Scientist: The target is a DUF433 domain-containing protein from Halobacteria: MTEIVSTEGVLGGQPRIADRRISVVQIVEWIHEEGMEPETVAAEFDLDLSSIYRALAYYYENVEELSDYREQRETRRRESRSEQPTPETVERL

The starting binder is a nanobody, numbered sequentially along its chain: EVQLLESGGGEVQPGGSLRLSCAASGFTFSDAIMSWYRQAPGKQREWVSVISTDGSATYAESVKGRFTISRDNAKNTLYLQMSSLRAEDTAVYYCAKFIFSDDYNDIYWGQGTLVTVKP

Predicted complex (target, then binder):
């Protein structure tokens, strides 16, 4: 049975799928922000569908805790964003 | 250092075809789950397709049946074959690698290649 766990030193202590380095926040982003279906995440990342639904339930029960991790993720992306191209700067090939 | 370099974009008529390539380096390509994303002007970047290490592939509904993702692990290259192109497919297409480090999960993007489908 796959559980949601937090381990010091693994993904900064973020809640994650047991025995995997896939955080609850990552699963939520794939499904809610990027539009992947739970079945796609299960198939392509080799996860049980039940584990994905556990991660989603965990997220909705722990929104405040997980908002801190989502904010840290967005800060990392903003700090590195100037090094990656944007659609407006990519010229026709 | 991870490097992803997309190519193969260009202008095409509706109904036409293009093949995008992504040259990858700086990591063990055969161990990575790879994907394509796209961003149309003024819109958010959206997922297009993902391919697992064993070649299993899944697609966004809007491109299913028209696009095919593939990988050549010997050449460290990811491909997107696009067919039956429509005006709404106009976007910058990005090769992407998921990050599953000890410290965080995230995604690394290439520079992008522009696909324009003329009306």
């Amino acid at each position: 049975m796959t559980e949601i766990v937090s381990t010091e030193g693994v993904l900064g202590g973020q809640p994650r799928i047991a025995d995997r380095r896939i955080s609850v926040v990552q699963i939520v982003e794939w499904i809610h922000e990027e539009g992947m279906e739970p079945e796609t995440v299960a198939a392509e990342f080799d996860l049980d569908l039940s584990s994905i639904y556990r991660a989603l339930a965990y997220y909705y029960e722990n929104v405040e805790e997980l908002s801190d991790y989502r904010e840290q993720r967005e800060t990392r992306r903003r700090e590195s964003r100037s090094e990656q191209p944007t659609p407006e700067t990519v010229e026709r090939l | 250092e991870v490097q992803l370099l997309e190519s193969g974009g260009g202008e095409v008529q509706p109904g036409g075809s293009l093949r995008l390539s992504c040259a990858a380096s700086g990591f063990t390509f055969s161990d990575a789950i790879m994907s394509w994303y796209r961003q149309a002007p003024g819109k958010q970047r959206e997922w297009v397709s993902v391919i697992s290490t064993d070649g299993s592939a899944t697609y966004a509904e809007s491109v299913k049946g028209r696009f095919t993702i593939s990988r050549d692990n010997a050449k460290n290259t990811l491909y997107l074959q696009m067919s039956s192109l429509r005006a709404e497919d106009t976007a910058v297409y990005y090769c992407a690698k998921f990050i599953f480090s000890d410290d965080y999960n995230d995604i690394y993007w290439g520079q992008g290649t522009l696909v324009t489908v003329k009306p």

Where do they meet?

Colleague: The nanobody covers the target's hydrophobic Ile22, Trp30 and Phe45. Its framework and CDR2 meet the target's acidic Glu34 and Glu44, while CDR3 reaches the target's Leu11 loop and helical Arg73, Arg76 and Arg77. Structures and effects alike are computed rather than measured, with each effect coming from a comparison of scores for predicted interfaces.

Scientist: What does leucine in place of Phe98, in CDR3, do?

Colleague: It is predicted to impair binding. Phenylalanine lies against the target's Trp30 and Phe45, and the mutant cannot be placed reliably. Those aromatic neighbours may prefer a flat ring.

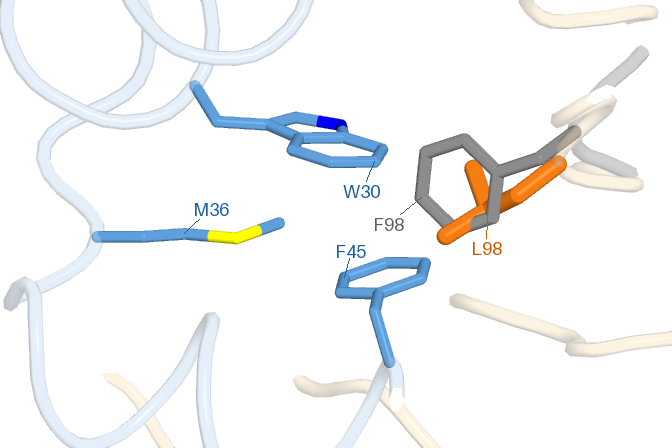
Leucine (orange) in place of Phe98 (gray), overlaid on the earlier pose, with target Trp30, Met36 and Phe45 (blue). Throughout, dashed lines are the polar contacts of just the one model drawn; the discussion ignores those that don't recur across predictions.

Scientist: And leucine in place of Phe100?

Colleague: The predicted effect is negative. The original ring nestles among the target's Ile22, Trp30 and Phe45. Leucine leaves the pose uncertain, perhaps because it fills that space less well.

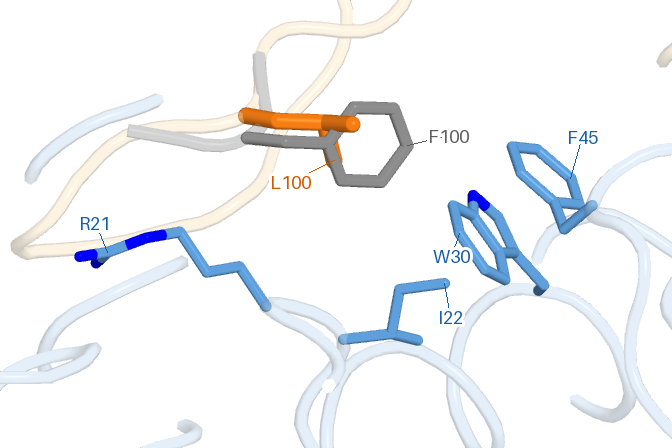
Leucine in place of Phe100, with target Ile22, Trp30 and Phe45.

Scientist: Glutamate in place of Asp106, further along CDR3?

Colleague: That is expected to hurt. Aspartate forms a salt bridge with the target's Arg77, and no dependable arrangement emerges for glutamate. Their charge is the same, so length probably matters.

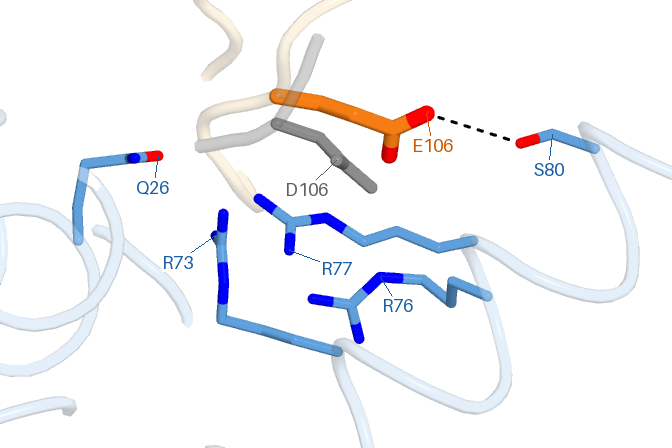
Glutamate in place of Asp106, with target Arg73, Arg76 and Arg77.

Scientist: What about glutamate in place of Asn105?

Colleague: This mutant is inferior by the score. Asparagine hydrogen-bonds to the target's Ser23 and Arg21 backbone while resting against Leu11 and Gln26. The mutant's placement is unresolved, and glutamate may be too long for this niche.

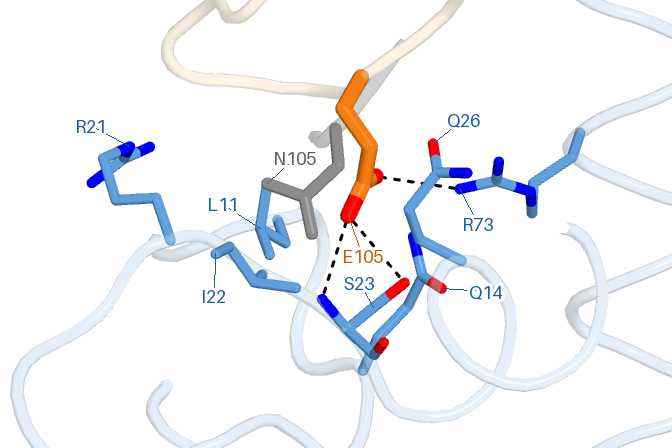
Glutamate in place of Asn105, with target Leu11, Arg21, Ser23 and Gln26.

Scientist: And tyrosine in place of Asn105?

Colleague: It is predicted to bind worse. There is no trustworthy pose to inspect, but a bulky ring would plausibly disrupt the close hydrogen bonds around the target's Ser23.

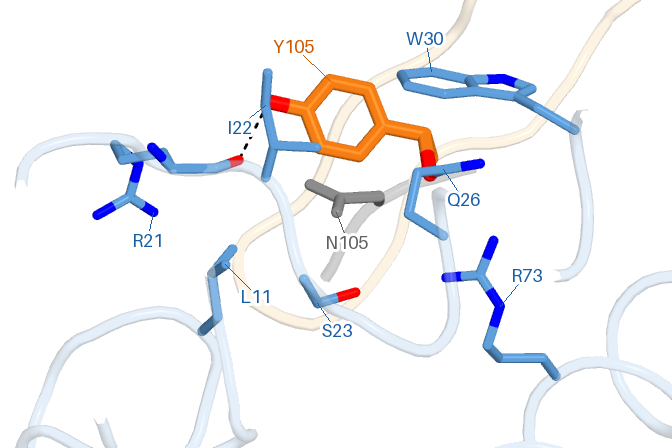
Tyrosine in place of Asn105, with target Leu11, Ser23, Gln26 and Trp30.

Scientist: In CDR2, how does arginine in place of Ser52 fare?

Colleague: Its predicted effect is negative. Serine has a backbone hydrogen bond with the target's Glu44, while the mutant finds no clear fit. Arginine's size may outweigh any attraction to that acid.

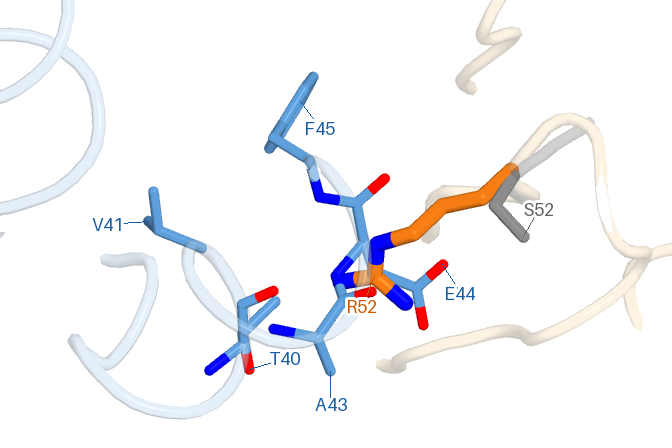
Arginine in place of Ser52, overlaid on the earlier pose, with target Ala43, Glu44 and Phe45.

Scientist: Lysine in place of Ala57, in the same loop?

Colleague: The change is expected to hurt, so the start remains the running best. Alanine only grazes the target's Glu44, and the mutant's pose is uncertain. The contacts don't explain this result.

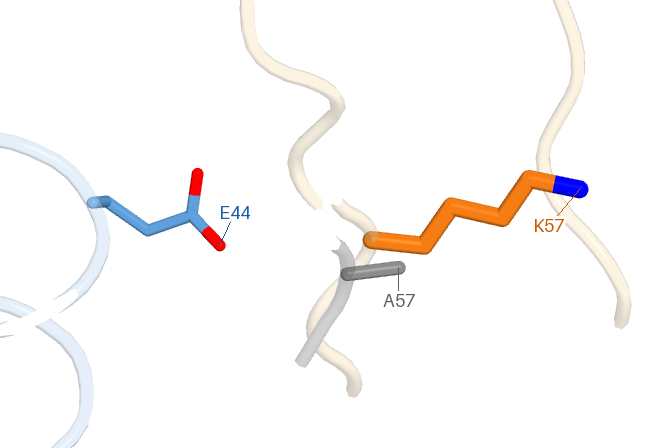
Lysine in place of Ala57, with target Glu44.

Scientist: What about aspartate in place of Asn105?

Colleague: It is predicted to improve binding and gives a new running best. Aspartate keeps hydrogen bonds to the target's Ser23 and adds a salt bridge with Arg73, though the bond to Arg21 goes. Since glutamate is expected to hurt here, the charge seems useful only on a short side chain. Elsewhere, binder Ser52 loses its bond to target Glu44, and binder Asp106 comes near the like-charged target Glu29.

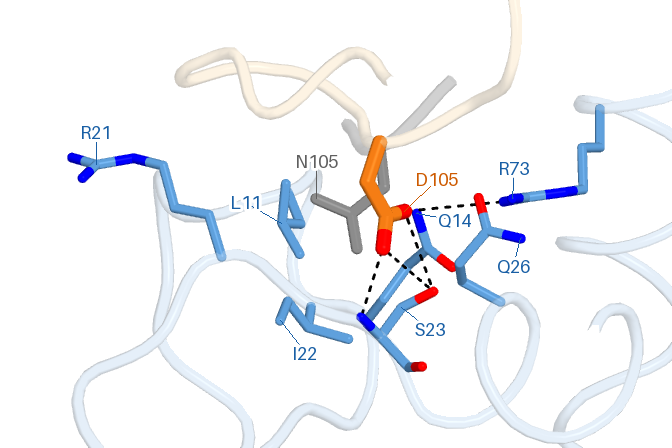
Aspartate in place of Asn105, with target Leu11, Ser23, Gln26 and Arg73.

Scientist: On that background, histidine in place of Tyr108, in CDR3?

Colleague: The mutant is predicted to bind far worse. Tyrosine merely brushes the target's Gln84, and histidine yields no reliable complex. So faint a contact cannot account for the drop.

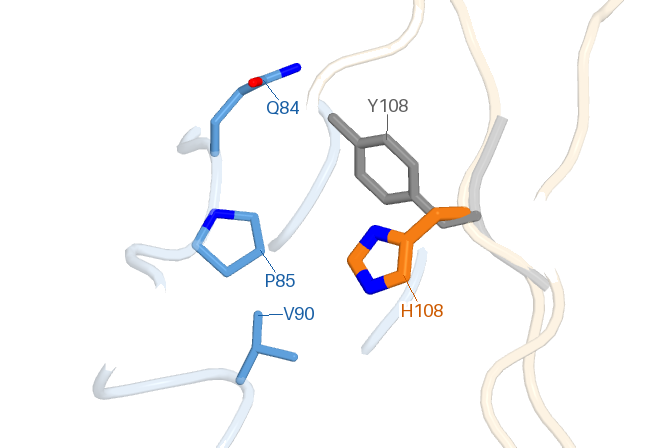
Histidine in place of Tyr108, overlaid on the earlier pose, with target Gln84, Pro85 and Val90.

Scientist: Glycine in place of Asp103?

Colleague: The predicted effect is strongly negative. Aspartate has only marginal contact with the target's Leu11 and Gly12. The mutant's pose is unsettled, possibly because glycine loosens CDR3.

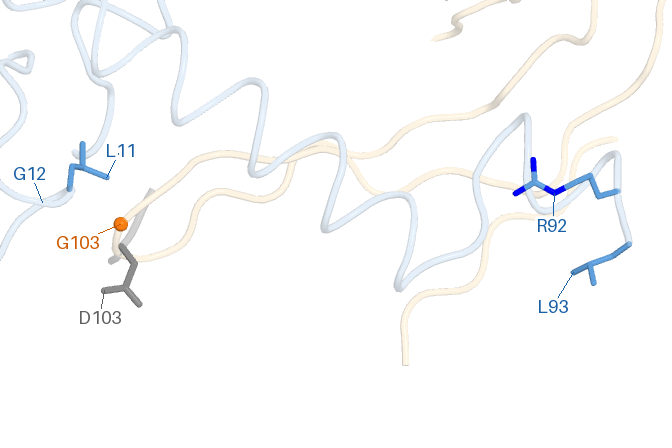
Glycine in place of Asp103, with target Leu11 and Gly12.

Scientist: And isoleucine in place of Thr58, in CDR2?

Colleague: That is expected to hurt badly. Threonine sits against the target's Thr40 and Glu44 and hydrogen-bonds to the latter. Isoleucine has no hydroxyl, which may be why it gives no convincing fit.

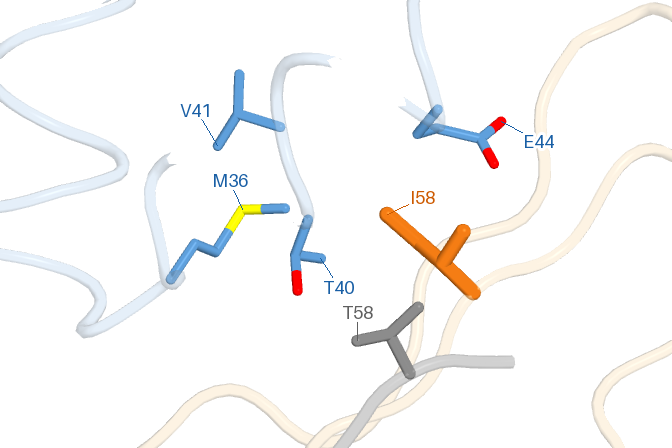
Isoleucine in place of Thr58, with target Thr40 and Glu44.

Scientist: How does histidine in place of Phe98 compare?

Colleague: It is superior by the score and joins Asp105 in the running best. Histidine still meets the target's Trp30 and Phe45, though no longer Met36. Binder Val50 gains contact with target Phe45, and binder Asp106 is no longer close to target Glu29. Unlike leucine, histidine keeps a flat ring, which may be what this position needs.

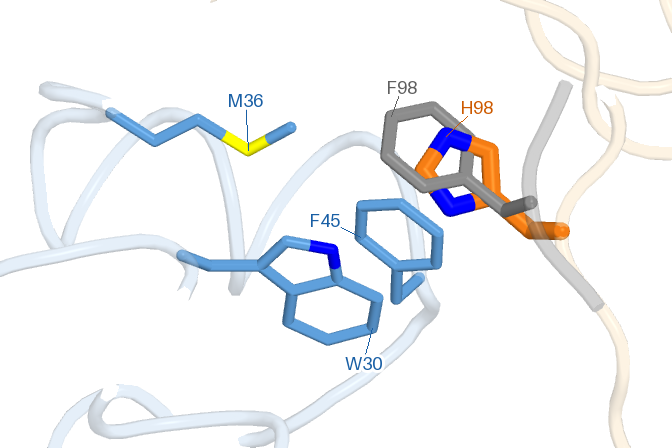
Histidine in place of Phe98, with target Trp30, Met36 and Phe45.

Scientist: Asparagine in place of Ser52?

Colleague: The predicted effect is positive, and the change is kept. Serine by now hardly reaches the target's Glu44. Asparagine rests against it and hydrogen-bonds to its backbone and to target Asp46, although binder Arg45 loses a salt bridge with target Glu34. A compact amide apparently suits this acidic edge better than a long arginine.

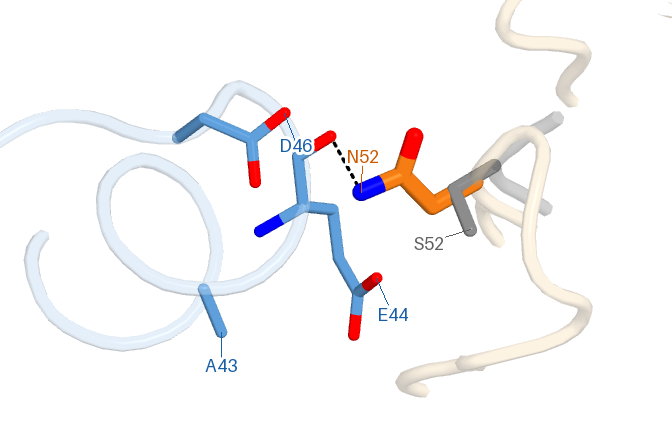
Asparagine in place of Ser52, with target Ala43, Glu44 and Asp46.

Scientist: What of lysine in place of Val50, also in CDR2?

Colleague: It is predicted to impair binding severely. Valine presses against the target's Glu44 and Phe45, and the mutant cannot be positioned with confidence. Burying a long, charged side chain there is probably costly.

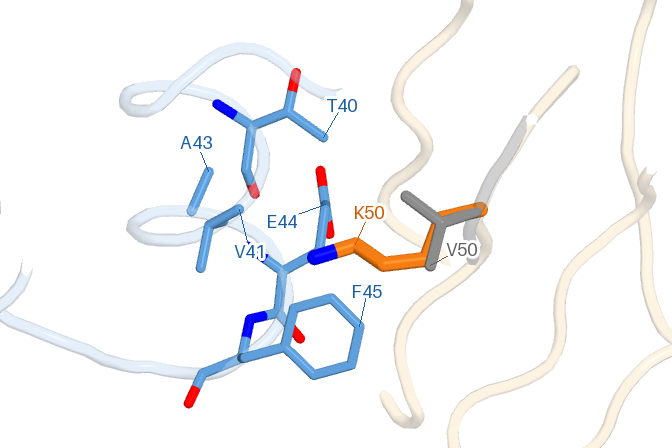
Lysine in place of Val50, overlaid on the earlier pose, with target Glu44 and Phe45.

Scientist: Threonine in place of Ile107, in CDR3?

Colleague: Predicted binding is essentially unchanged, so isoleucine stays. Both residues only skim the target's Gln26 and Trp30, which may explain the tolerance.

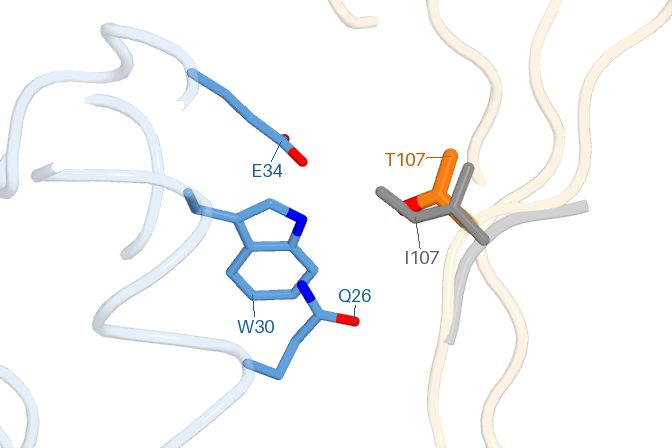
Threonine in place of Ile107, with target Gln26, Trp30 and Glu34.

Scientist: And leucine in place of Ser35, in CDR1?

Colleague: This is expected to help, and it enters the running best. Serine has no steady contact, whereas leucine lightly touches the target's Trp30, Met36 and Phe45. The pose shifts: binder Tyr37 gains a hydrogen bond to target Trp30, binder His98 trades target Phe45 for Ile22 and Gln26, and binder Phe100 leaves Ile22. The benefit may come from this resettling as much as from leucine's own contacts.

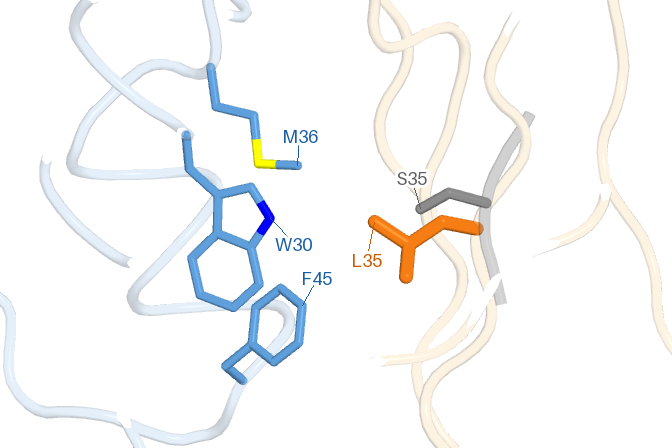
Leucine in place of Ser35, with target Trp30, Met36 and Phe45.

Scientist: Valine in place of Tyr104, in CDR3?

Colleague: That mutant is far inferior by the score. Tyrosine lies against the target's Arg76, while valine scarcely reaches it or Leu11. The pose moves, and binder Tyr37 loses its bond to target Trp30. The arginine seems to need a broad partner.

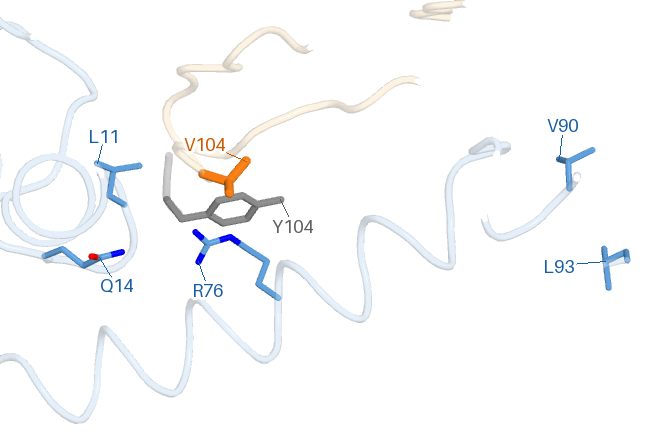
Valine in place of Tyr104, with target Leu11 and Arg76.

Scientist: Which design ranks highest overall?

Colleague: The one carrying Leu35, Asn52, His98 and Asp105. Its modelled interface is confident, and it is predicted to bind far better than the start: EVQLLESGGGEVQPGGSLRLSCAASGFTFSDAIMLWYRQAPGKQREWVSVINTDGSATYAESVKGRFTISRDNAKNTLYLQMSSLRAEDTAVYYCAKHIFSDDYDDIYWGQGTLVTVKP

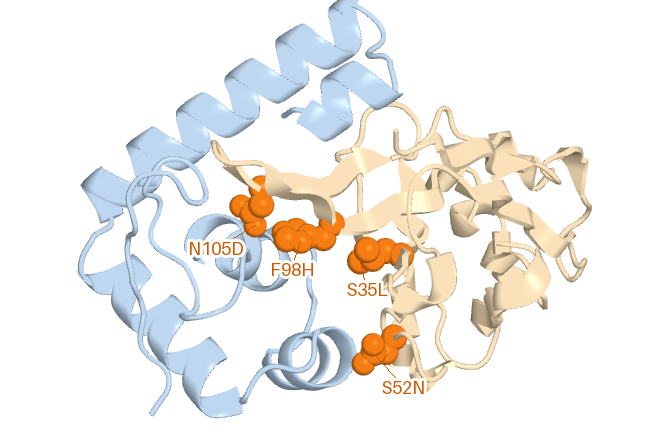
The final complex, with the target pale blue, the binder pale orange and side chains that differ from the start as orange spheres.

Scientist: So what does this target want from a binder?

Colleague: Around the target's Trp30 and Phe45, the predictions favor a ring at binder position 98, preferably histidine, with leucine at 35. Nearby they favor phenylalanine at 100, which ends up against target Arg21. At the target's Glu44 and Asp46, they favor compact hydrogen-bonding residues, the binder's Asn52 and Thr58, beside a hydrophobic Val50. For the target's Arg73, Arg76 and Arg77, they favor short acids at binder positions 105 and 106 and tyrosine at 104.

On the binder, they disfavor replacing those rings with aliphatic side chains, lengthening 105 or 106, and putting long basic residues at 50, 52 or 57, despite the acid opposite. They also favor keeping Asp103 and Tyr108, a reminder that a light contact does not make a position free to change.